# Designing an antibody against a helical ESAT-6-like protein

The target is an ESAT-6-like protein from Chloroflexota, and the binder is an antibody Fv, a paired heavy and light variable domain. Every structure and every outcome here comes from a structure prediction model; no binding has been measured.

Target: MMGDLESLMKNNIQADYEILEEAARLFYRQSDDLDQLRRRMIKCMEALEHNGWWGKGADAFYREMDLHVLPTLRRLIDALGSAGWTTRKSADIFADAEDEASDFFRLKK

Starting design: VH: EVQLLESGGGLVQPGGSLRLSCAASGFTFSLRVMNWVRQAPGKGLEWVSSISSSSKYIYYADSLKGRFTISRDNSKNTLYLQMNSLRAEDTAVYYCARTTVTGKIIWGQGTLVTVSS VL: QSVLTQPPSASGTPGQRVTISCTGTSSNIGRHNERSWYQQLPGTAPKLLIYGNNKRPSGVPNRFSGSKSGTSASLAISGLRSEDFADYYCGTTEGSPFRLVFGGGTRLEIK

Predicted complex (target, then binder):
């Protein structure tokens, strides 16, 4: 009976940490995917400039990309990376708390 | 007290295999990301591999792809590194490490692997 | 892909202060990463000195301190002692893929 309760509590704690690991990985993965997209967009813009797309319309496009679109994308990339880092750090904090609880029981015998 | 104790190092010929173990105590092993880090004689620290708490996500240094396999047994609080097709450049002290995203690493004492004819 | 650059050596005299630099490249992960520092005495395993840019674990004297500004981090050691002769590594953690990145190490000599 006591073993069944302990097993249930242990499974719930483990599942909670696995959810945090998955969420952190997802945030980091999305951040990285968007950064790859951003780099590919930059390569496309460089190819357009190299192949002679110039003029007032092209200049306006390059300015809009440089001043607004790419910086906004960078901010989103940073926010997703920060969310991943924060989620991973939260998992570490909960594991530290679990360690402290386990140490307390070992010392008390 | 948190402790990490590596074992299984030794002398092996090129092309051979070796399995390293790391016994963990003093913390909740099943909730931690674990890593192997190695250091060749007179050289710096080189990350080898990481494994997530439930083994769902596993990563390796690019230069080692296909030759090494990290694993863990959470019921035994033990981390493993299976090393196959060993080469002279794999000669190093291998450290087990409990890690966090903030860099709060607990290091083992290391086990020496020597790959020599 | 993060790269951490440290000077290969540093020196100081007993009682003085020394600073060891650790410079990273700008990257998606590098902007959010925290820096850590490890001391390795001759013939021993690395030991944690600093994590989270500037936090000391229990048992590390307060004469060791860390800081970070942008992609550059520093370990400062004040009141140098002969036992501070060691190799010092900076590190950072990437979150996806999860991996550790280390600088090349700095050998500190006490003259």
């Amino acid at each position: 009976m006591m073993g069944d309760l302990e097993s249930l509590m242990k499974n719930n704690i483990q599942a909670d940490y696995e959810i945090l690991e998955e969420a952190a990985r997802l945030f980091y993965r999305q951040s990285d995917d968007l950064d790859q997209l951003r780099r590919r967009m930059i390569k496309c813009m460089e190819a357009l400039e190299h192949n002679g797309w110039w003029g007032k319309g092209a200049d306006a496009f390059y300015r809009e990309m440089d001043l607004h679109v790419l910086p906004t994308l960078r901010r989103l990339i940073d926010a997703l990376g920060s969310a991943g880092w924060t989620t991973r750090k939260s998992a570490d904090i909960f594991a530290d708390a679990e360690d402290e609880a386990s140490d307390f029981f070992r010392l008390k015998k | 007290e948190v402790q990490l104790l590596e074992s299984g190092g030794g002398l092996v010929q090129p092309g051979g295999s070796l399995r390293l173990s790391c016994a963990a105590s003093g913390f909740t092993f099943s909730l931690r990301v674990m890593n192997w880090v190695r250091q060749a004689p007179g050289k710096g620290l080189e990350w080898v591999s990481s494994i997530s708490s439930s083994s769902k996500y596993i990563y390796y240094a690019d230069s080692l792809k296909g030759r090494f396999t990290i694993s863990r047994d959470n019921s035994k609080n033990t981390l493993y590194l299976q090393m196959n097709s060993l080469r002279a450049e794999d000669t190093a002290v291998y450290y087990c490490a409990r890690t966090t995203v903030t860099g709060k690493i607990i290091w083992g004492q290391g086990t020496l692997v020597t790959v020599s004819s | 892909q993060s790269v951490l650059t440290q000077p290969p050596s540093a020196s100081g005299t007993p009682g003085q202060r020394v600073t060891i630099s650790c410079t990273g490249t700008s990257s998606n992960i590098g902007r959010h990463n925290e820096r850590s520092w490890y001391q390795q005495l001759p013939g021993t395993a690395p030991k944690l000195l600093i994590y989270g840019n500037n936090k000391r674990p229990s048992g590390v004297p307060n004469r060791f301190s860390g800081s970070k500004s942008g992609t550059s981090a520093s370990l400062a050691i004040s009141g140098l002692r002969s036992e501070d002769f060691a190799d010092y590594y900076c590190g950072t953690t990437e979150g996806s893929p999860f991996r550790l990145v280390f600088g090349g190490g700095t050998r500190l000599e006490i003259k």

Residues are numbered sequentially along each chain. Binder residues are labelled heavy or light; the others belong to the target.

The starting design sits across the target's helices. Heavy CDR-H1 lies over Q14, Y17, A95, E98 and D99, with heavy R32 forming salt bridges to D96 and D99. Heavy CDR-H2 faces the acidic stretch E18, E21 and E22, where heavy K56 pairs with E22. Heavy V101, in CDR-H3, packs against W85, R88 and K89. The light chain covers the edge, touching Y28, S82 and W85.

Each design below edits the template, meaning the best design so far. Try to guess each answer before reading it.

## From Q14 across to the light-chain edge

Would heavy S30Y with light S96V leave the binder binding the target any differently from the template?

Prediction: no, essentially no differently, so the template stays. Heavy S30, in CDR-H1, hydrogen-bonds Q14 through both backbone and side chain. Y30 keeps the backbone bond and packs on K10 and Q14. Light S96, in CDR-L3, packs on Y28; V96 also reaches A24 and R88. The added packing may simply offset the lost side-chain bond.

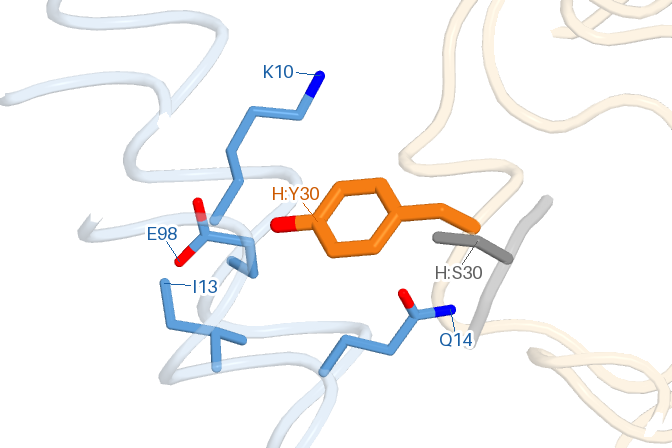
Heavy S30Y near target residues K10, I13, Q14 and E98, with the old side chain gray, the new one orange and the target blue. The close-ups each come from a single predicted structure, whose polar contacts are dashed; a bond that most other predictions lack is treated as absent in the text.

How does the variant with heavy S52R and light S96W bind, compared with the template?

Prediction: more weakly, so the template stays. Heavy S52, in CDR-H2, only grazes E21, while R52 forms salt bridges with E49 and D66. Light W96 leaves Y28 and packs on I42. These partners are new because the whole binder is modelled in a different place. One possible reason is that two much larger side chains do not fit the original arrangement.

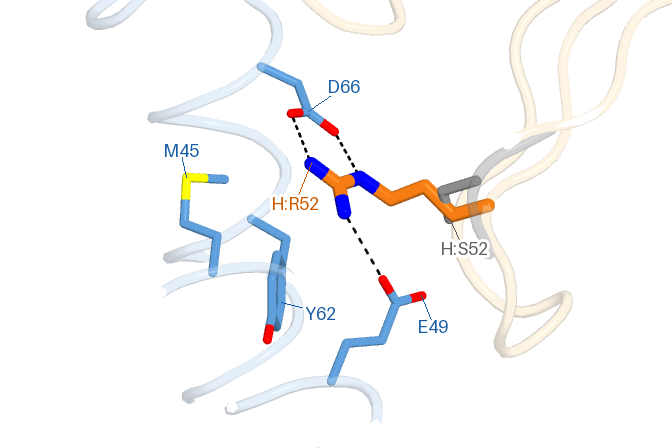
Heavy S52R, with the old binder laid onto the new pose, near target residues M45, E49, Y62 and D66.

After heavy F27H and light H32I, how well does this binder bind?

Prediction: probably far less well than before; the template stays. Heavy F27, at the start of CDR-H1, makes slight contact with D99, and light H32, in CDR-L1, packs on S82. The model settles on no reliable placement for the variant, so there are no new contacts to compare. The old ones do not explain so large a loss, nor show which edit matters.

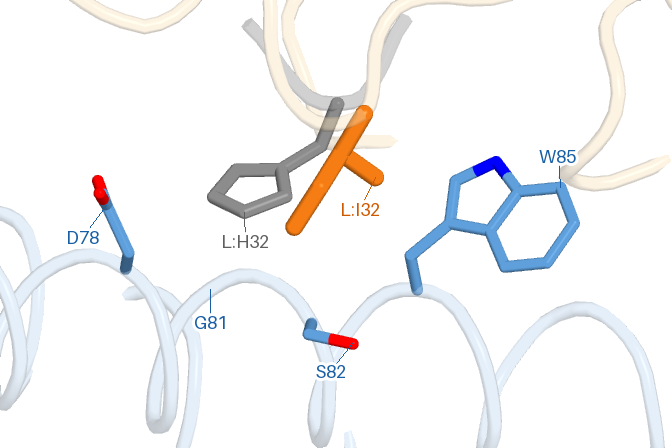
Light H32I, laid onto the earlier design's pose, near target residues D78, G81, S82 and W85.

## The acidic face from D92 to D99

Is the variant with heavy F27K and heavy T100Q expected to keep, gain or lose binding?

Prediction: likely to gain binding, and it becomes the template. Heavy T100, in CDR-H3, packs on D92. Q100 keeps that contact and adds a hydrogen bond to D96, a plausible source of the gain, since glutamine is longer and polar. K27 packs on S102 but sits near R106, which has the same charge. The two edits are not separated here.

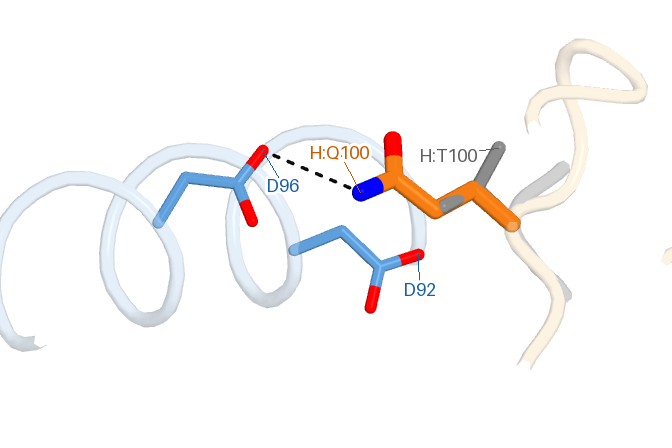
Heavy T100Q near target residues D92 and D96.

Would heavy Y59Q with heavy V101I change how the binder binds the target?

Prediction: no, essentially not, and the template stays. Heavy Y59, at the edge of CDR-H2, merely grazes R25, and Q59 makes no steady contact. Heavy I101 packs on W85, R88 and K89 just as V101 does, and its backbone hydrogen-bonds D92. Valine and isoleucine are both greasy and similar in shape, which probably explains the easy exchange.

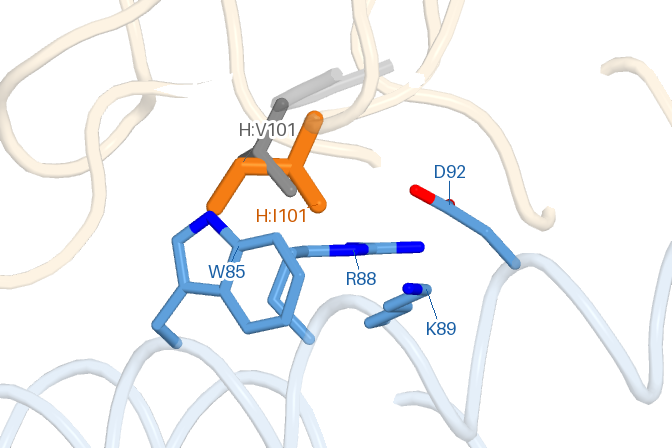
Heavy V101I near target residues W85, R88, K89 and D92.

How does the variant with heavy R32F and light R31I bind, compared with the template?

Prediction: just as the template does, so the template stays. This is a surprise on paper. Heavy R32, in CDR-H1, has salt bridges to D96 and D99 and a hydrogen bond to the backbone of A95; F32 keeps only packing on A95. Light R31 has no steady contact, and I31 just grazes D78. Heavy L31 now also packs on E98, and such small gains may compensate, but the contacts do not settle it.

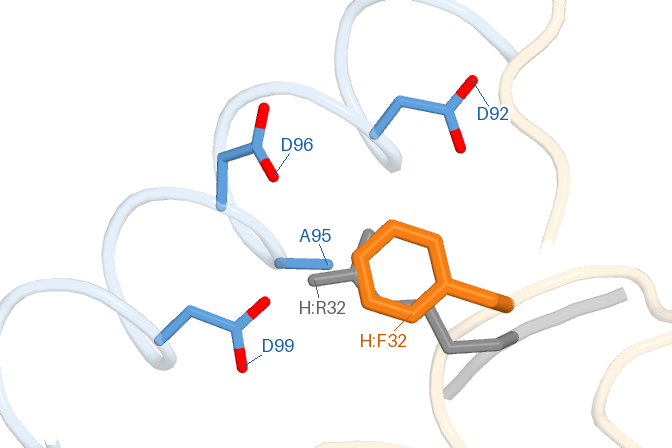
Heavy R32F near target residues D92, A95, D96 and D99.

## The light chain's first loop and its neighbors

After light I29L and light H32P, how well does this binder bind?

Prediction: probably better than before, and this design becomes the template. Both edits are in CDR-L1. Light I29 packs on I77; L29 packs on I77 and D35. Light H32 hydrogen-bonds S82 and packs on S82 and W85, while P32 keeps only W85. Nearby, the backbone of light G30 now bonds to D78. The wider nonpolar packing of L29 may help, but the edits arrive together and neither can claim the gain.

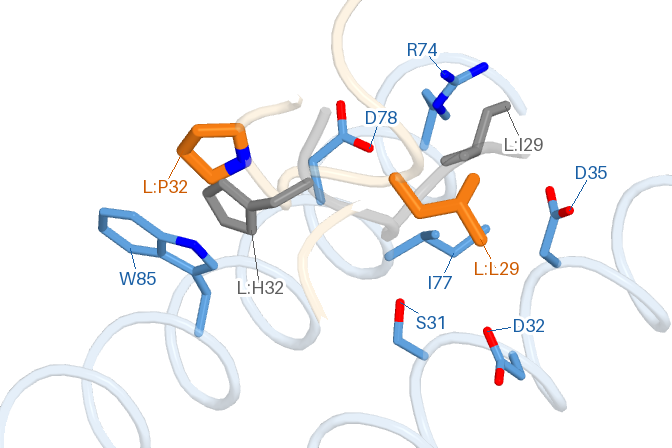
Light I29L and light H32P near target residues S31, D32, D35, R74, I77, D78 and W85.

Is the variant with heavy L31Q and heavy Q100F expected to keep, gain or lose binding?

Prediction: likely to lose binding, by a large margin; the template stays. Heavy L31, in CDR-H1, packs on Q14, Y17 and A95, whereas Q31 packs on Y17 alone. Heavy F100 still packs on D92, and on D96 too, but lacks Q100's hydrogen bond to D96. Both changes plausibly hurt: a polar group replaces a greasy one, and a greasy one replaces a polar one beside acids.

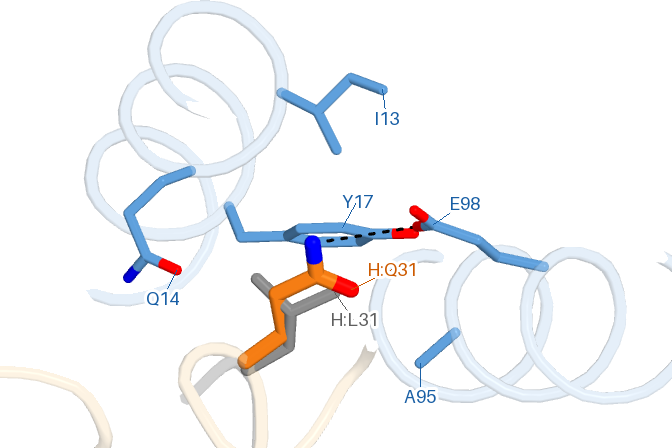
Heavy L31Q near target residues I13, Q14, Y17, A95 and E98.

Would heavy V33I with heavy Y59D leave the binder binding any differently from the template?

Prediction: no, about the same, so the template stays. Heavy V33, in CDR-H1, grazes R88, and the slightly larger I33 packs on it. Heavy D59 has no steady contact, where Y59 just brushes R25. Neither position carries much of the modelled interface, which fits the flat result.

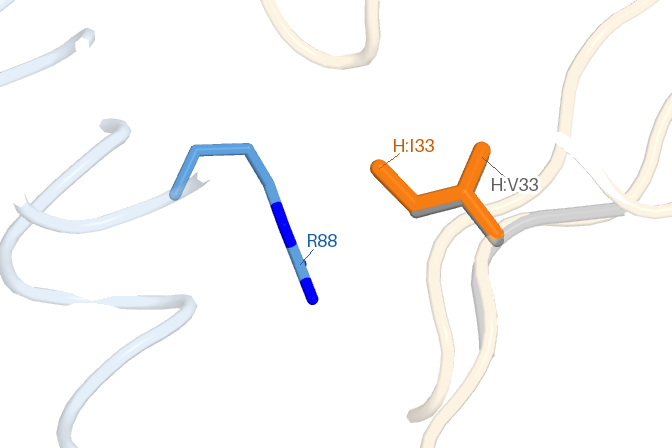
Heavy V33I near target residue R88.

## Leucine, lysines and the acidic helix

How does the variant with heavy L31V, heavy K104E and light P32A bind, compared with the template?

Prediction: far more weakly, and the template stays. In the template, heavy L31 packs on Q14, Y17 and A95, heavy K104 of CDR-H3 forms a salt bridge with D96, and light P32 packs on W85. The variant has no dependable modelled pose. Losing the lysine's positive charge beside D96 is a likely contributor, but three edits came together and the blame cannot be divided.

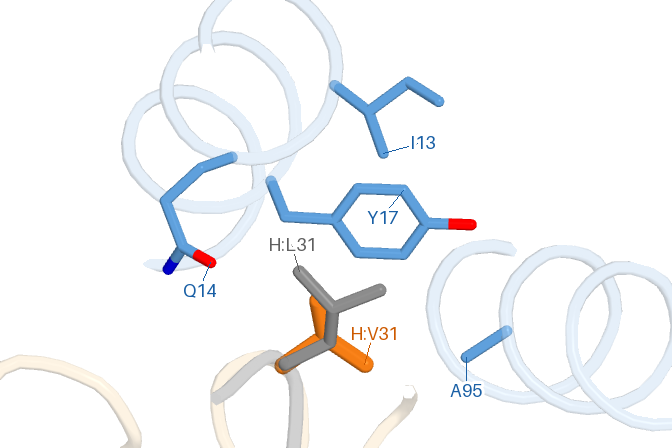
Heavy L31V, laid onto the earlier design's pose, near target residues I13, Q14, Y17 and A95.

After heavy Y57R, heavy Y59W and light G95M, how well does this binder bind?

Prediction: probably about as well as before; the template stays. Heavy Y57, in CDR-H2, packs on E21 and R25 and hydrogen-bonds E22. R57 still packs on R25, despite the like charge, but loses the bond to E22. Heavy W59 finds no steady contact. Light G95, in CDR-L3, gives up a backbone bond to Y28, while M95 packs on Y28 and R88. That new packing may balance the losses.

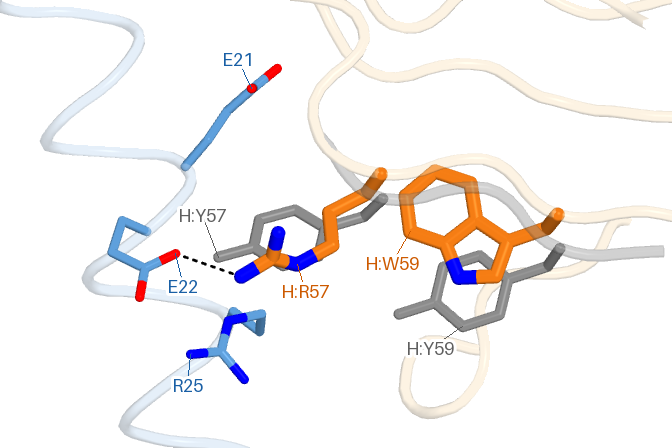
Heavy Y57R and heavy Y59W near target residues E21, E22 and R25.

Is the variant with heavy T28D, heavy L31S and light L29F expected to keep, gain or lose binding?

Prediction: likely to lose binding, and heavily; the template stays. Heavy T28, in CDR-H1, packs on A95 and D99 and hydrogen-bonds D99. Heavy L31 packs on Q14, Y17 and A95, and light L29 on D35 and I77. No trustworthy pose emerges for the variant. Placing a negative aspartate by D99 probably hurts, though its share cannot be told from the other two.

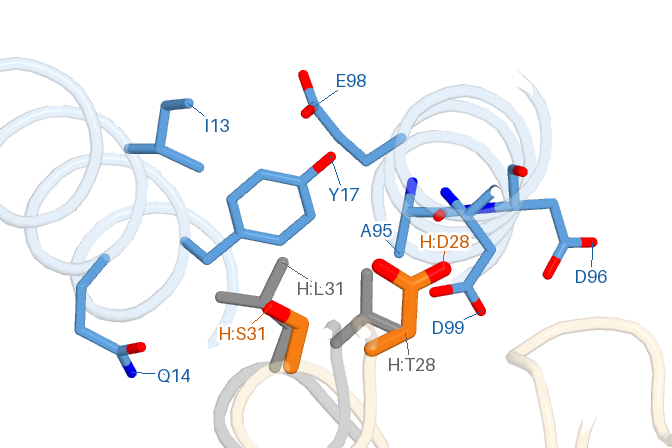
Heavy L31S and heavy T28D, laid onto the earlier design's pose, near target residues I13, Q14, Y17, A95, D96, E98 and D99.

Would heavy S53R with light P32A change how the binder binds the target?

Prediction: yes, it binds much more weakly, and the template stays. Heavy S53, in CDR-H2, hydrogen-bonds E21 through backbone and side chain, and light P32 packs on W85. The variant's pose is too uncertain to read. Arginine's charge should suit the nearby glutamates, so its bulk may be the trouble, but the proline edit could also be responsible.

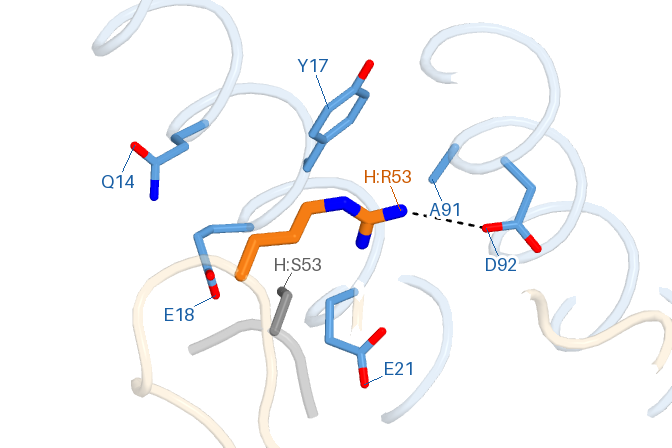
Heavy S53R near target residues Q14, Y17, E18, E21, A91 and D92.

How does the variant with heavy K56H and heavy K104H bind, compared with the template?

Prediction: far more weakly; the template stays. Heavy K56 in CDR-H2 forms a salt bridge with E22, and heavy K104 in CDR-H3 forms one with D96. The model finds no convincing pose for the variant. Histidine is mostly uncharged at neutral pH, so both charge pairs are probably weakened, though the edits are not tested apart.

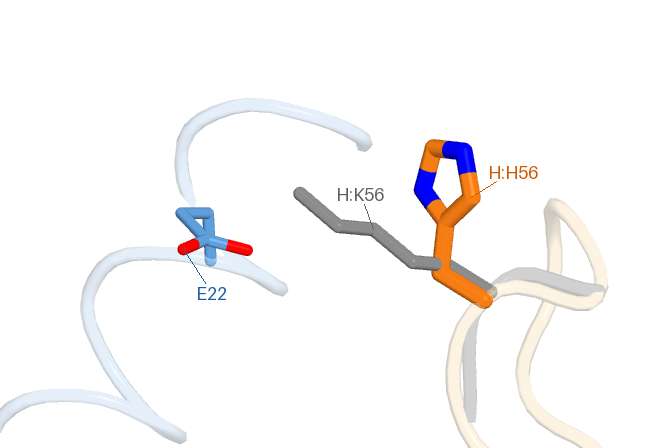
Heavy K56H, laid onto the earlier design's pose, near target residue E22.

## Back to the heavy chain's outer loops

After heavy K27R and heavy S30L, how well does this binder bind?

Prediction: probably about as well as before, so the template stays. Heavy K27 grazes D99 and S102; R27 packs on S102 and keeps the positive charge. Heavy S30 loses both hydrogen bonds to Q14, while L30 packs on that residue instead. One kind of contact seems to stand in for the other.

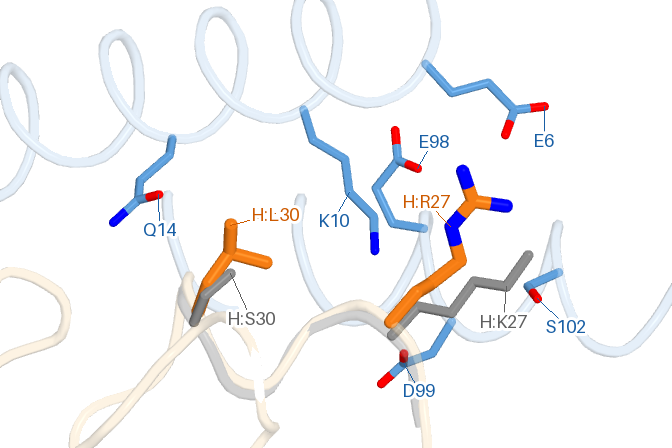
Heavy K27R and heavy S30L near target residues E6, K10, Q14, E98, D99 and S102.

Is the variant with heavy K27F, heavy T99S and heavy V101I expected to keep, gain or lose binding?

Prediction: likely to gain binding, and it becomes the template. F27 restores the starting residue and grazes D99. Heavy S99, in CDR-H3, brushes R88 and D92, where T99 touched D92 alone. Heavy I101 keeps its packing on W85, R88 and K89, with a backbone hydrogen bond to D92. These shifts are small and do not clearly explain the gain, which belongs to the three edits together.

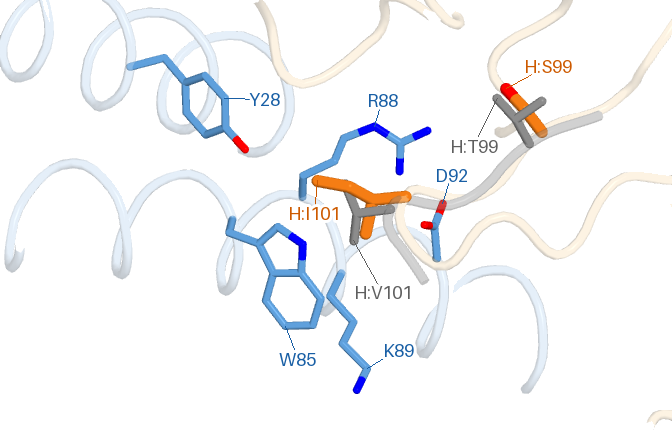
Heavy V101I and heavy T99S near target residues Y28, W85, R88, K89 and D92.

This last design is the best overall, predicted to bind far better than the starting design, with moderate confidence in its modelled interface. It differs from the start by heavy T99S, T100Q and V101I and light I29L and H32P.

Final design: VH: EVQLLESGGGLVQPGGSLRLSCAASGFTFSLRVMNWVRQAPGKGLEWVSSISSSSKYIYYADSLKGRFTISRDNSKNTLYLQMNSLRAEDTAVYYCARSQITGKIIWGQGTLVTVSS VL: QSVLTQPPSASGTPGQRVTISCTGTSSNLGRPNERSWYQQLPGTAPKLLIYGNNKRPSGVPNRFSGSKSGTSASLAISGLRSEDFADYYCGTTEGSPFRLVFGGGTRLEIK

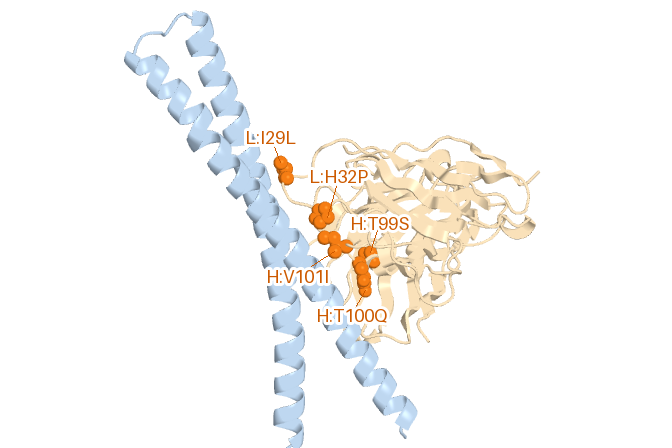
The whole final complex, with the target pale blue, the binder pale orange, and the side chains that differ from the start as orange spheres.

## What this target wants from a binder

The predictions favor a greasy side chain at heavy 31, set among I13, Q14 and Y17. Every design that replaced the leucine, with glutamine, valine or serine, fell far behind, though always alongside other edits. They also favor lysine at heavy 56 and 104, facing E22 and D96; designs that lost these charges did badly, again never one edit at a time.

At heavy 101, valine and isoleucine both suit the surface of W85, R88 and K89. At heavy 100, glutamine, which can reach D96, appears in the better designs, while phenylalanine appears in a much poorer one. On the light chain, leucine at 29 and proline at 32 arrived together with a gain, and designs that changed either one later lost heavily, but neither residue has been tested alone.

Some positions look forgiving. Heavy 30 accepts serine, tyrosine or leucine, heavy 59 hardly matters, and heavy 57 tolerates arginine. Even heavy R32, despite its salt bridges, could become phenylalanine without a predicted cost, so a charge pair in a model is no proof of importance.

What to avoid, as far as the predictions go, is added negative charge facing D96 and D99, and large side chains at heavy 52 and 53, where serine sits close to E21. These cautions too come from combined edits, so testing each change singly would be the natural next step.